# Substitutions in an antibody Fv against a DUF424 domain-containing protein

The target is a DUF424 domain-containing protein from Thermoprotei: MVSSKREGKLYLKVMEVDDGTGIKTVIAICDAELLGKTFREGDKVLAINEEFFKGDLVDTDEVMPYLERAYTALIVGERAVSLALELGLIHPDAIFKISGIPYAQIVRM

Starting Fv, with heavy chain (HC) and light chain (LC) each numbered sequentially: VH: QVQLVQSGAEVKKPGASVKVSCKAFGYDFVFIDMHWVRQAPGQGLEWVGWINPILIITNYAQKFQGRVTMTRDTSISTAYMELSRLRSDDTAVYYCARSPNGSVPGAIWGQGTMVTVSS VL: DIQMTQSPSSVSASVGDRVTIACRASESIGKNLNWYQQRPGKAPQLLIFAASKLQSGVPSRFSGSGSGTDFTLTINSLQPEDFATYYCQQYSYKPSTFGGGTKLEIK

The two are predicted to dock like this:
Amino acid sequence: MVSSKREGKLYLKVMEVDDGTGIKTVIAICDAELLGKTFREGDKVLAINEEFFKGDLVDTDEVMPYLERAYTALIVGERAVSLALELGLIHPDAIFKISGIPYAQIVRM
Amino acid sequence: QVQLVQSGAEVKKPGASVKVSCKAFGYDFVFIDMHWVRQAPGQGLEWVGWINPILIITNYAQKFQGRVTMTRDTSISTAYMELSRLRSDDTAVYYCARSPNGSVPGAIWGQGTMVTVSS
Amino acid sequence: DIQMTQSPSSVSASVGDRVTIACRASESIGKNLNWYQQRPGKAPQLLIFAASKLQSGVPSRFSGSGSGTDFTLTINSLQPEDFATYYCQQYSYKPSTFGGGTKLEIK
């Protein structure tokens, strides 16, 4: 089938945030098709809201430099998490799931 | 200055619910996890759970599963903890606390909210 | 859940004394241990993180040591403001758990 505009792509949003000690770079990456969705498993909720995740629609190649530099990265979806895992940026034990949707967070000090 | 300011004391009957608020100042609220900890009178500290404000991912201590809900309102930089089906042994001071660098819990604490459950 | 056992549960001491408080984890937690001070009617305040690192603004008479399962908080030359309750907390595993506390009282 002809792939959709978003098939195989990621949303990448780059943010500068003040954590009370200075300005830090935070990125949010999600599989494009997950944008705006909410997943529930018991009392647990995973919300991929547009305010924090609707950034540039990009290919996987384009996110690598940002993943390497971010102070914090929020990573959601099979494609996004698999990329971070393949790059050695997260450990498999740091991957969590809600309703089958994997997510991970990179935090640097 | 980074500061967490909590809602005032509450008195509740058994079976009711309570919703405690925690307003954050001095940092970008949504990017740092918020933890909730309680302390019954004369007792130690007990972790209740945490919320990631961006993803709205929550994790609750097992004893609170099914009775606690942690939420937030990013427009007013406020976290909430709601505890339902209150019992007398839920009488405690409830604290919110954030990590100083996103990975070390409990470095900045709110002033606490006393919740009293009595018939 | 990881059990954190503090000892002693209380200790009486005088200004100028040296006090050591122990905390034991039921499983290895590496160095993921905090120490808090709580004065009556106040929220806890972080003293030590990562088992041995002093939080900014904490006097150097406080020190922490240990790794794995056995940890200590040491207070050298007690001051009047140090009479409080002290808690350890592990953050390697969820739920994050606290020790039972050690009440440090004036003799």

All structures and binding outcomes here are computational predictions, and none has been measured.

## HC P105L

Problem: HC P105, in CDR-H3, makes no consistent contact with the target. Is the P105L variant predicted to bind more strongly?

Solution: No, it appears comparable, so the starting design remains the parent sequence. The leucine reaches target D19, but HC I54 loses its hydrogen bond to target N49, and HC I57 lets go of target V45 and L46. The gain and losses may cancel.

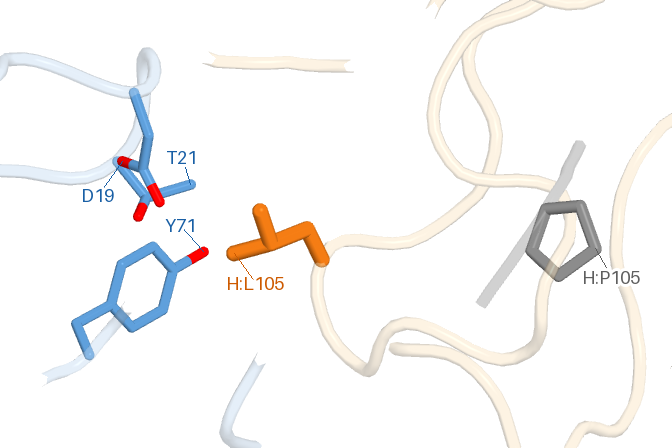
HC P105L near target D19, T21 and Y71, with the earlier binder overlaid on the new pose (old side chain gray, new orange, target residues blue). Each close-up shows one of several predicted models, with close polar atoms joined by dashes; the text counts only contacts that most of the models share.

## HC I54Y and N101K

Problem: HC I54, in CDR-H2, rests against target F52 and L74, and its backbone hydrogen-bonds to target N49. HC N101, in CDR-H3, touches target M109. Is I54Y with N101K bad news for binding?

Solution: Yes, predicted binding weakens. The variant cannot be placed reliably on the target, so its contacts offer no explanation, and neither substitution can be blamed alone.

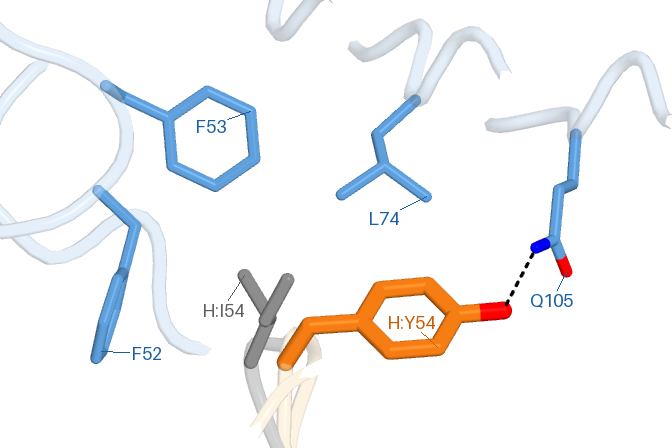
HC I54Y with target F52, F53, L74 and Q105.

## HC I32F

Problem: HC I32, in CDR-H1, lies against target D19. Tighter or looser binding after I32F?

Solution: Tighter, by prediction, and I32F joins the parent sequence. The phenylalanine keeps the same contact, while HC L55 gains one with target Y103. The broad ring may sit better against the target loop and subtly adjust the fit elsewhere.

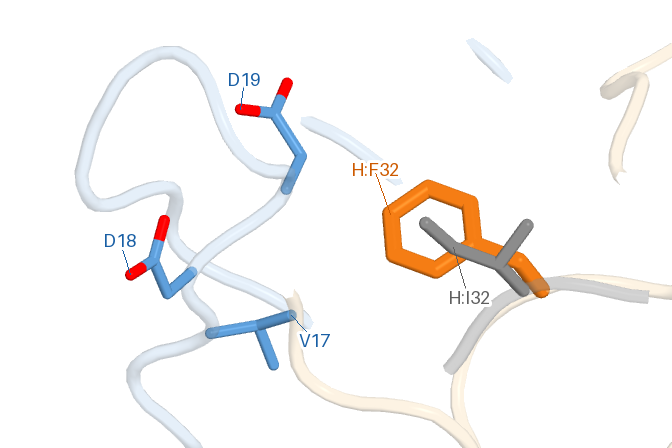
HC I32F with target V17, D18 and D19.

## HC I56L and P100L

Problem: HC I56, in CDR-H2, touches target V45 and A47, while HC P100, in CDR-H3, has no regular partner. Would I56L with P100L hurt how this binder sticks?

Solution: No, the pair is expected to help, and both are carried forward. HC L56 keeps the same partners, HC L100 still has none, and HC F32 now also reaches target V17. Different side-chain branching or a less constrained loop could be responsible, but the effects cannot be separated.

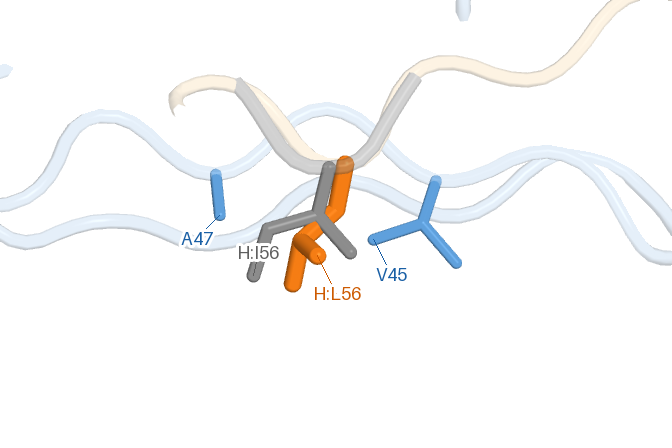
HC I56L with target V45 and A47.

## HC T58E

Problem: HC T58, in CDR-H2, only grazes target D43, K44 and V45. Is the T58E variant predicted to bind more strongly?

Solution: No, it appears to bind more weakly. The glutamate brushes target D43 and K44 without forming a salt bridge, and HC L56 loses contact with target V45. A negative charge beside target D43 may unsettle this edge of the interface.

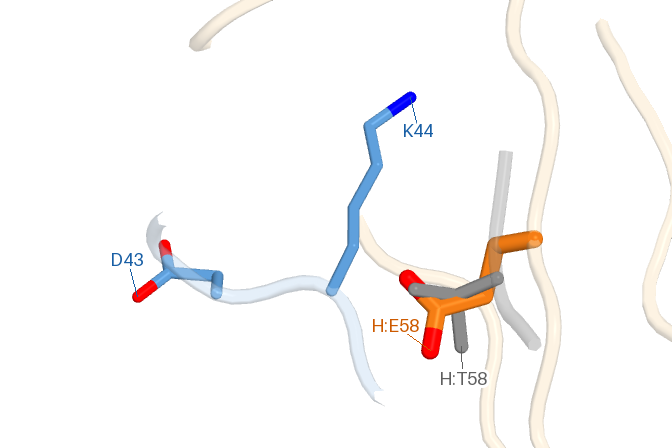
HC T58E with target D43 and K44.

## HC D28T and N101P

Problem: HC D28, in CDR-H1, sits against target D18 and hydrogen-bonds to its backbone. HC N101 now touches target Y71 and V107, with hydrogen bonds to Y71 and the target R108 backbone. Is D28T with N101P bad news?

Solution: Yes, predicted binding is far weaker, and no dependable bound arrangement emerges. Proline cannot reproduce the hydrogen bonds of asparagine, and threonine may reshape CDR-H1, so either substitution could contribute.

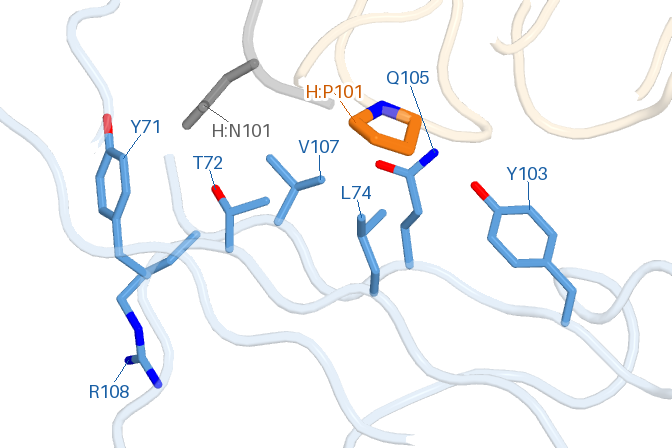
HC N101P, overlaid on the parent's pose, with target Y71, T72, L74, Y103, Q105, V107 and R108.

## HC L55R

Problem: HC L55, in CDR-H2, nestles among target L46, F53, V76 and Y103, and its backbone pairs with that of target A47. Tighter or looser after L55R?

Solution: Much looser, as modelled. The binder docks differently, and the arginine forms a salt bridge with target E62. The hydrophobic pocket probably cannot accept a charge, and a salt bridge elsewhere does not seem to compensate.

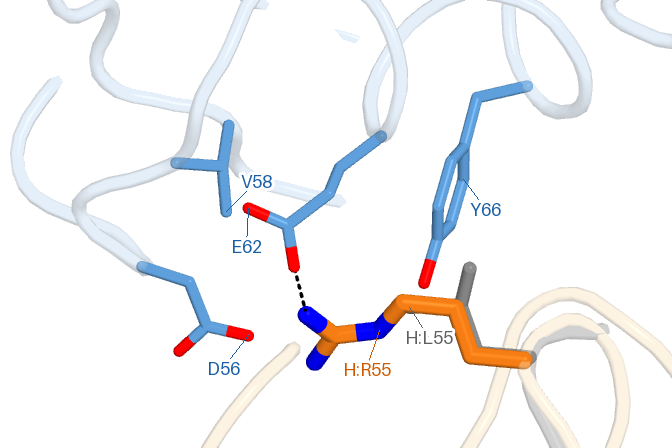
HC L55R, with the parent overlaid on the new pose, near target D56, V58, E62 and Y66.

## HC I57T

Problem: HC I57, in CDR-H2, contacts target L46, I98 and Y103 and shares a backbone hydrogen bond with target V45. Would I57T hurt binding?

Solution: No, it is predicted to help, and it enters the parent sequence. Threonine retains only the contacts with target L46 and Y103. HC I54 also loses its hydrogen bond to target N49, and HC L55 its contact with target V76. These losses do not explain the improvement, though a smaller, more polar residue may suit the site.

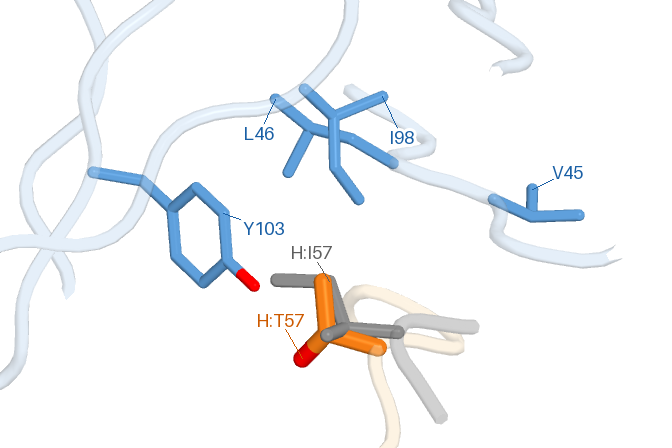
HC I57T with target V45, L46, I98 and Y103.

## HC L55F

Problem: HC L55 now touches target L46 and F53 and keeps its backbone bond to target A47. Is the L55F variant predicted to bind more strongly?

Solution: No, it appears to bind far more weakly. The phenylalanine keeps those interactions and adds target L74, V76 and Y103, while HC I54 loses target L74. The ring may crowd the pocket and displace its neighbour: touching more residues need not mean fitting better.

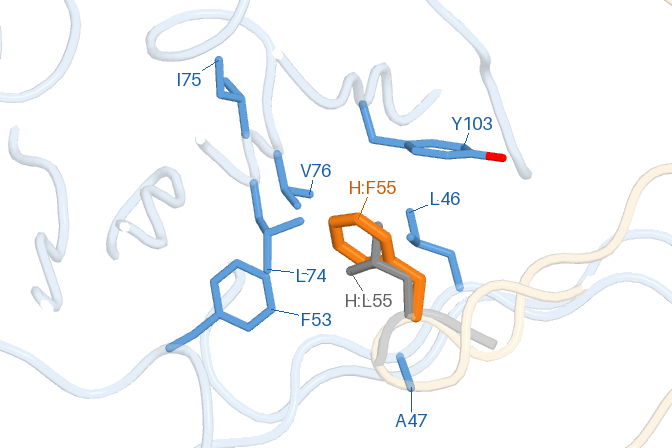
HC L55F with target L46, A47, F53, L74, I75, V76 and Y103.

## HC N101L

Problem: HC N101 lies against target Y71 and V107, and hydrogen-bonds to target T72 and the backbones of target Y71 and R108. Is N101L bad news for binding?

Solution: Yes, very bad news in the prediction. The leucine touches target L74 and bonds to target T72 through its own backbone. HC L100 picks up target Y71 and T72, and LC Y91 meets target M109, but HC V2, Y27 and D28 lose interactions along target D18 to G20. The asparagine amide probably helps position the whole binder, as a nonpolar side chain cannot.

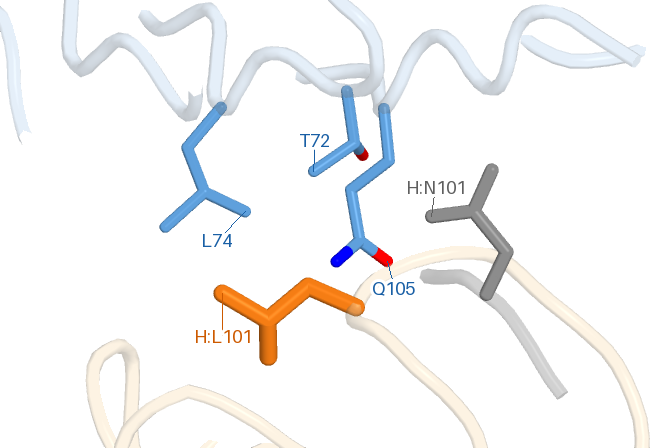
HC N101L, with the parent overlaid on the new pose, near target T72, L74 and Q105.

## HC L56P

Problem: HC L56 covers target V45 and A47. Tighter or looser after L56P?

Solution: Looser, by prediction. Proline keeps target V45 but gives up A47. Elsewhere, HC L55 reaches target L74, HC T57 hydrogen-bonds to target Y103, and HC N59 touches target F96. Despite these gains, a rigid proline may be ill suited to a loop running alongside a target strand.

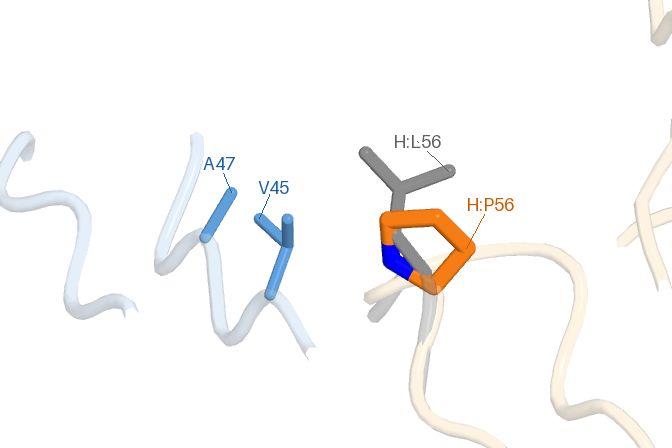
HC L56P with target V45 and A47.

## HC Y27L and T57V

Problem: HC Y27, in CDR-H1, leans on target D19, and HC T57 on target L46 and Y103. Would Y27L with T57V hurt how the binder sticks?

Solution: Yes, it is predicted to hurt badly, and the docking is too uncertain to assign contacts. Losing the tyrosine ring, the threonine hydroxyl or both could be the cause.

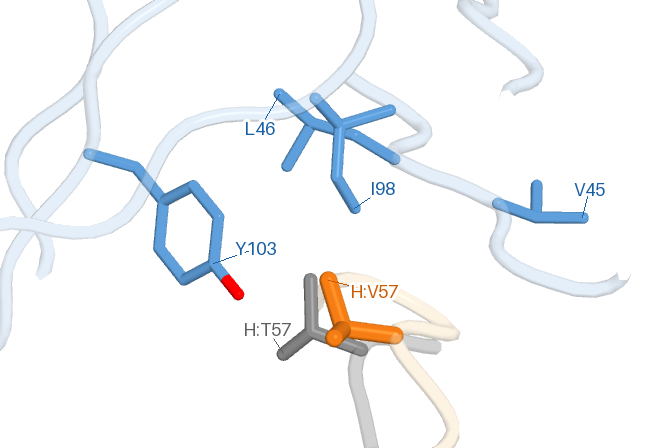
HC T57V with target V45, L46, I98 and Y103.

## HC D28R

Problem: HC D28 holds target D18 through close contact and hydrogen bonds to its backbone. Is the D28R variant predicted to bind more strongly?

Solution: No, it appears to bind much more weakly. The arginine rests on target V17 instead. HC V2, Y27 and F31 lose target G20, D19 and F52, respectively. A positive charge looks attractive beside this acidic stretch, but hydrogen-bond geometry seems to matter more.

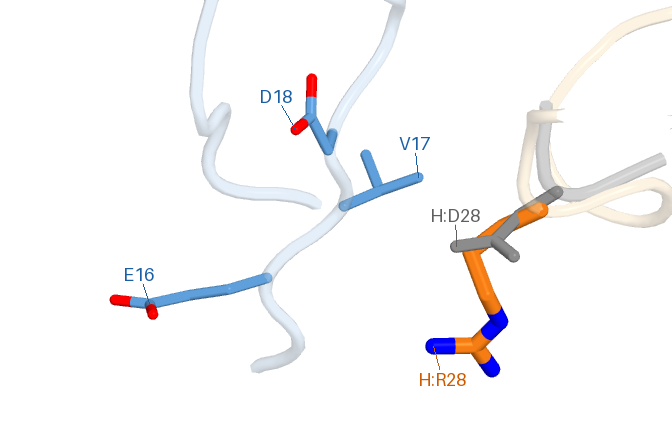
HC D28R with target E16, V17 and D18.

## HC R98Y

Problem: HC R98, in CDR-H3, hydrogen-bonds to the backbone of target D19. Is R98Y bad news for binding?

Solution: Yes, computed binding is weaker. Tyrosine preserves that bond, yet HC N101 loses contact with target V107, and LC K53 loses its hydrogen bond to the target M109 backbone. Arginine may also support the shape of CDR-H3, influencing more distant contacts.

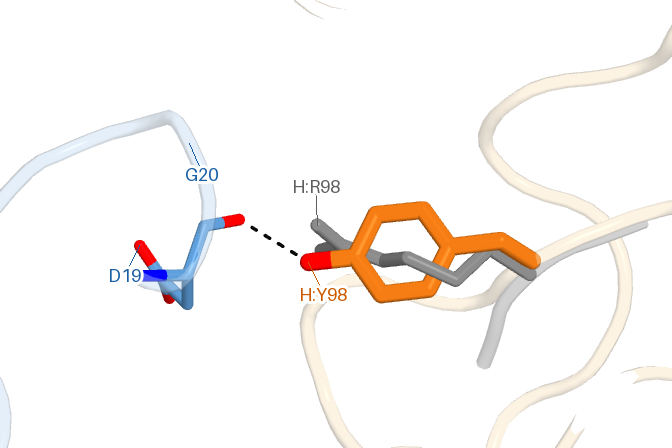
HC R98Y with target D19 and G20.

## HC D28K

Problem: In the parent sequence, HC D28 still touches target D18 and bonds to its backbone. Tighter or looser after D28K?

Solution: Far looser, as modelled. The lysine merely skims target E16 and V17, and HC V2, Y27 and F31 lose the same contacts as with arginine. The repeated pattern suggests that long, positive side chains here pull CDR-H1 out of position.

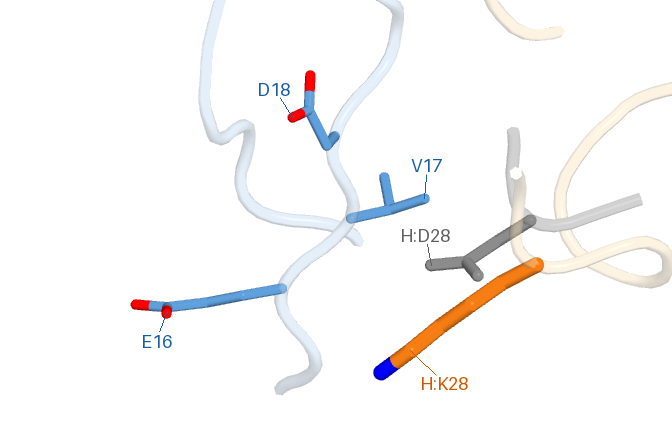
HC D28K with target E16, V17 and D18.

## The design with HC I32F, I56L, I57T and P100L

The best variant carries these four substitutions. It has a confidently modelled interface and is predicted to bind far better than the starting design.

Final sequence: VH: QVQLVQSGAEVKKPGASVKVSCKAFGYDFVFFDMHWVRQAPGQGLEWVGWINPILLTTNYAQKFQGRVTMTRDTSISTAYMELSRLRSDDTAVYYCARSLNGSVPGAIWGQGTMVTVSS VL: DIQMTQSPSSVSASVGDRVTIACRASESIGKNLNWYQQRPGKAPQLLIFAASKLQSGVPSRFSGSGSGTDFTLTINSLQPEDFATYYCQQYSYKPSTFGGGTKLEIK

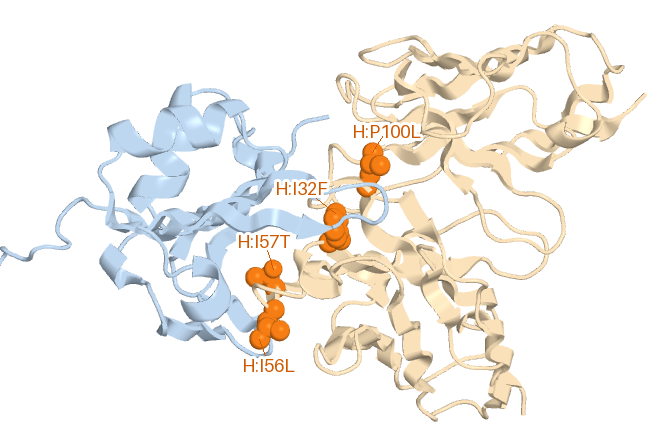
The final complex, with the target pale blue, the binder pale orange and side chains that differ from the start as orange spheres.

## What this target wants from a binder

Along target V17 to G20, the predictions favor hydrogen bonds to the backbone, from aspartate at HC 28 and arginine at HC 98. Aromatic residues accompany them: HC Y27 and F32 lie on target D19, and HC F31 covers target M15, V17, V26 and F52. Of these rings, only F32 is tested on its own.

At the hydrophobic patch around target L46, F52 and F53, they favor medium aliphatic side chains at HC 54 to 56, most clearly leucine at 55, followed by threonine rather than isoleucine at 57. Near target Y71, T72 and R108, they favor the small polar amide of HC N101.

The predictions argue against positive charge at HC 28, arginine or phenylalanine at HC 55, proline at HC 56, glutamate at HC 58, tyrosine at HC 98 and leucine at HC 101. Overall, they favor keeping all three HC loops seated together over adding contacts at any one position.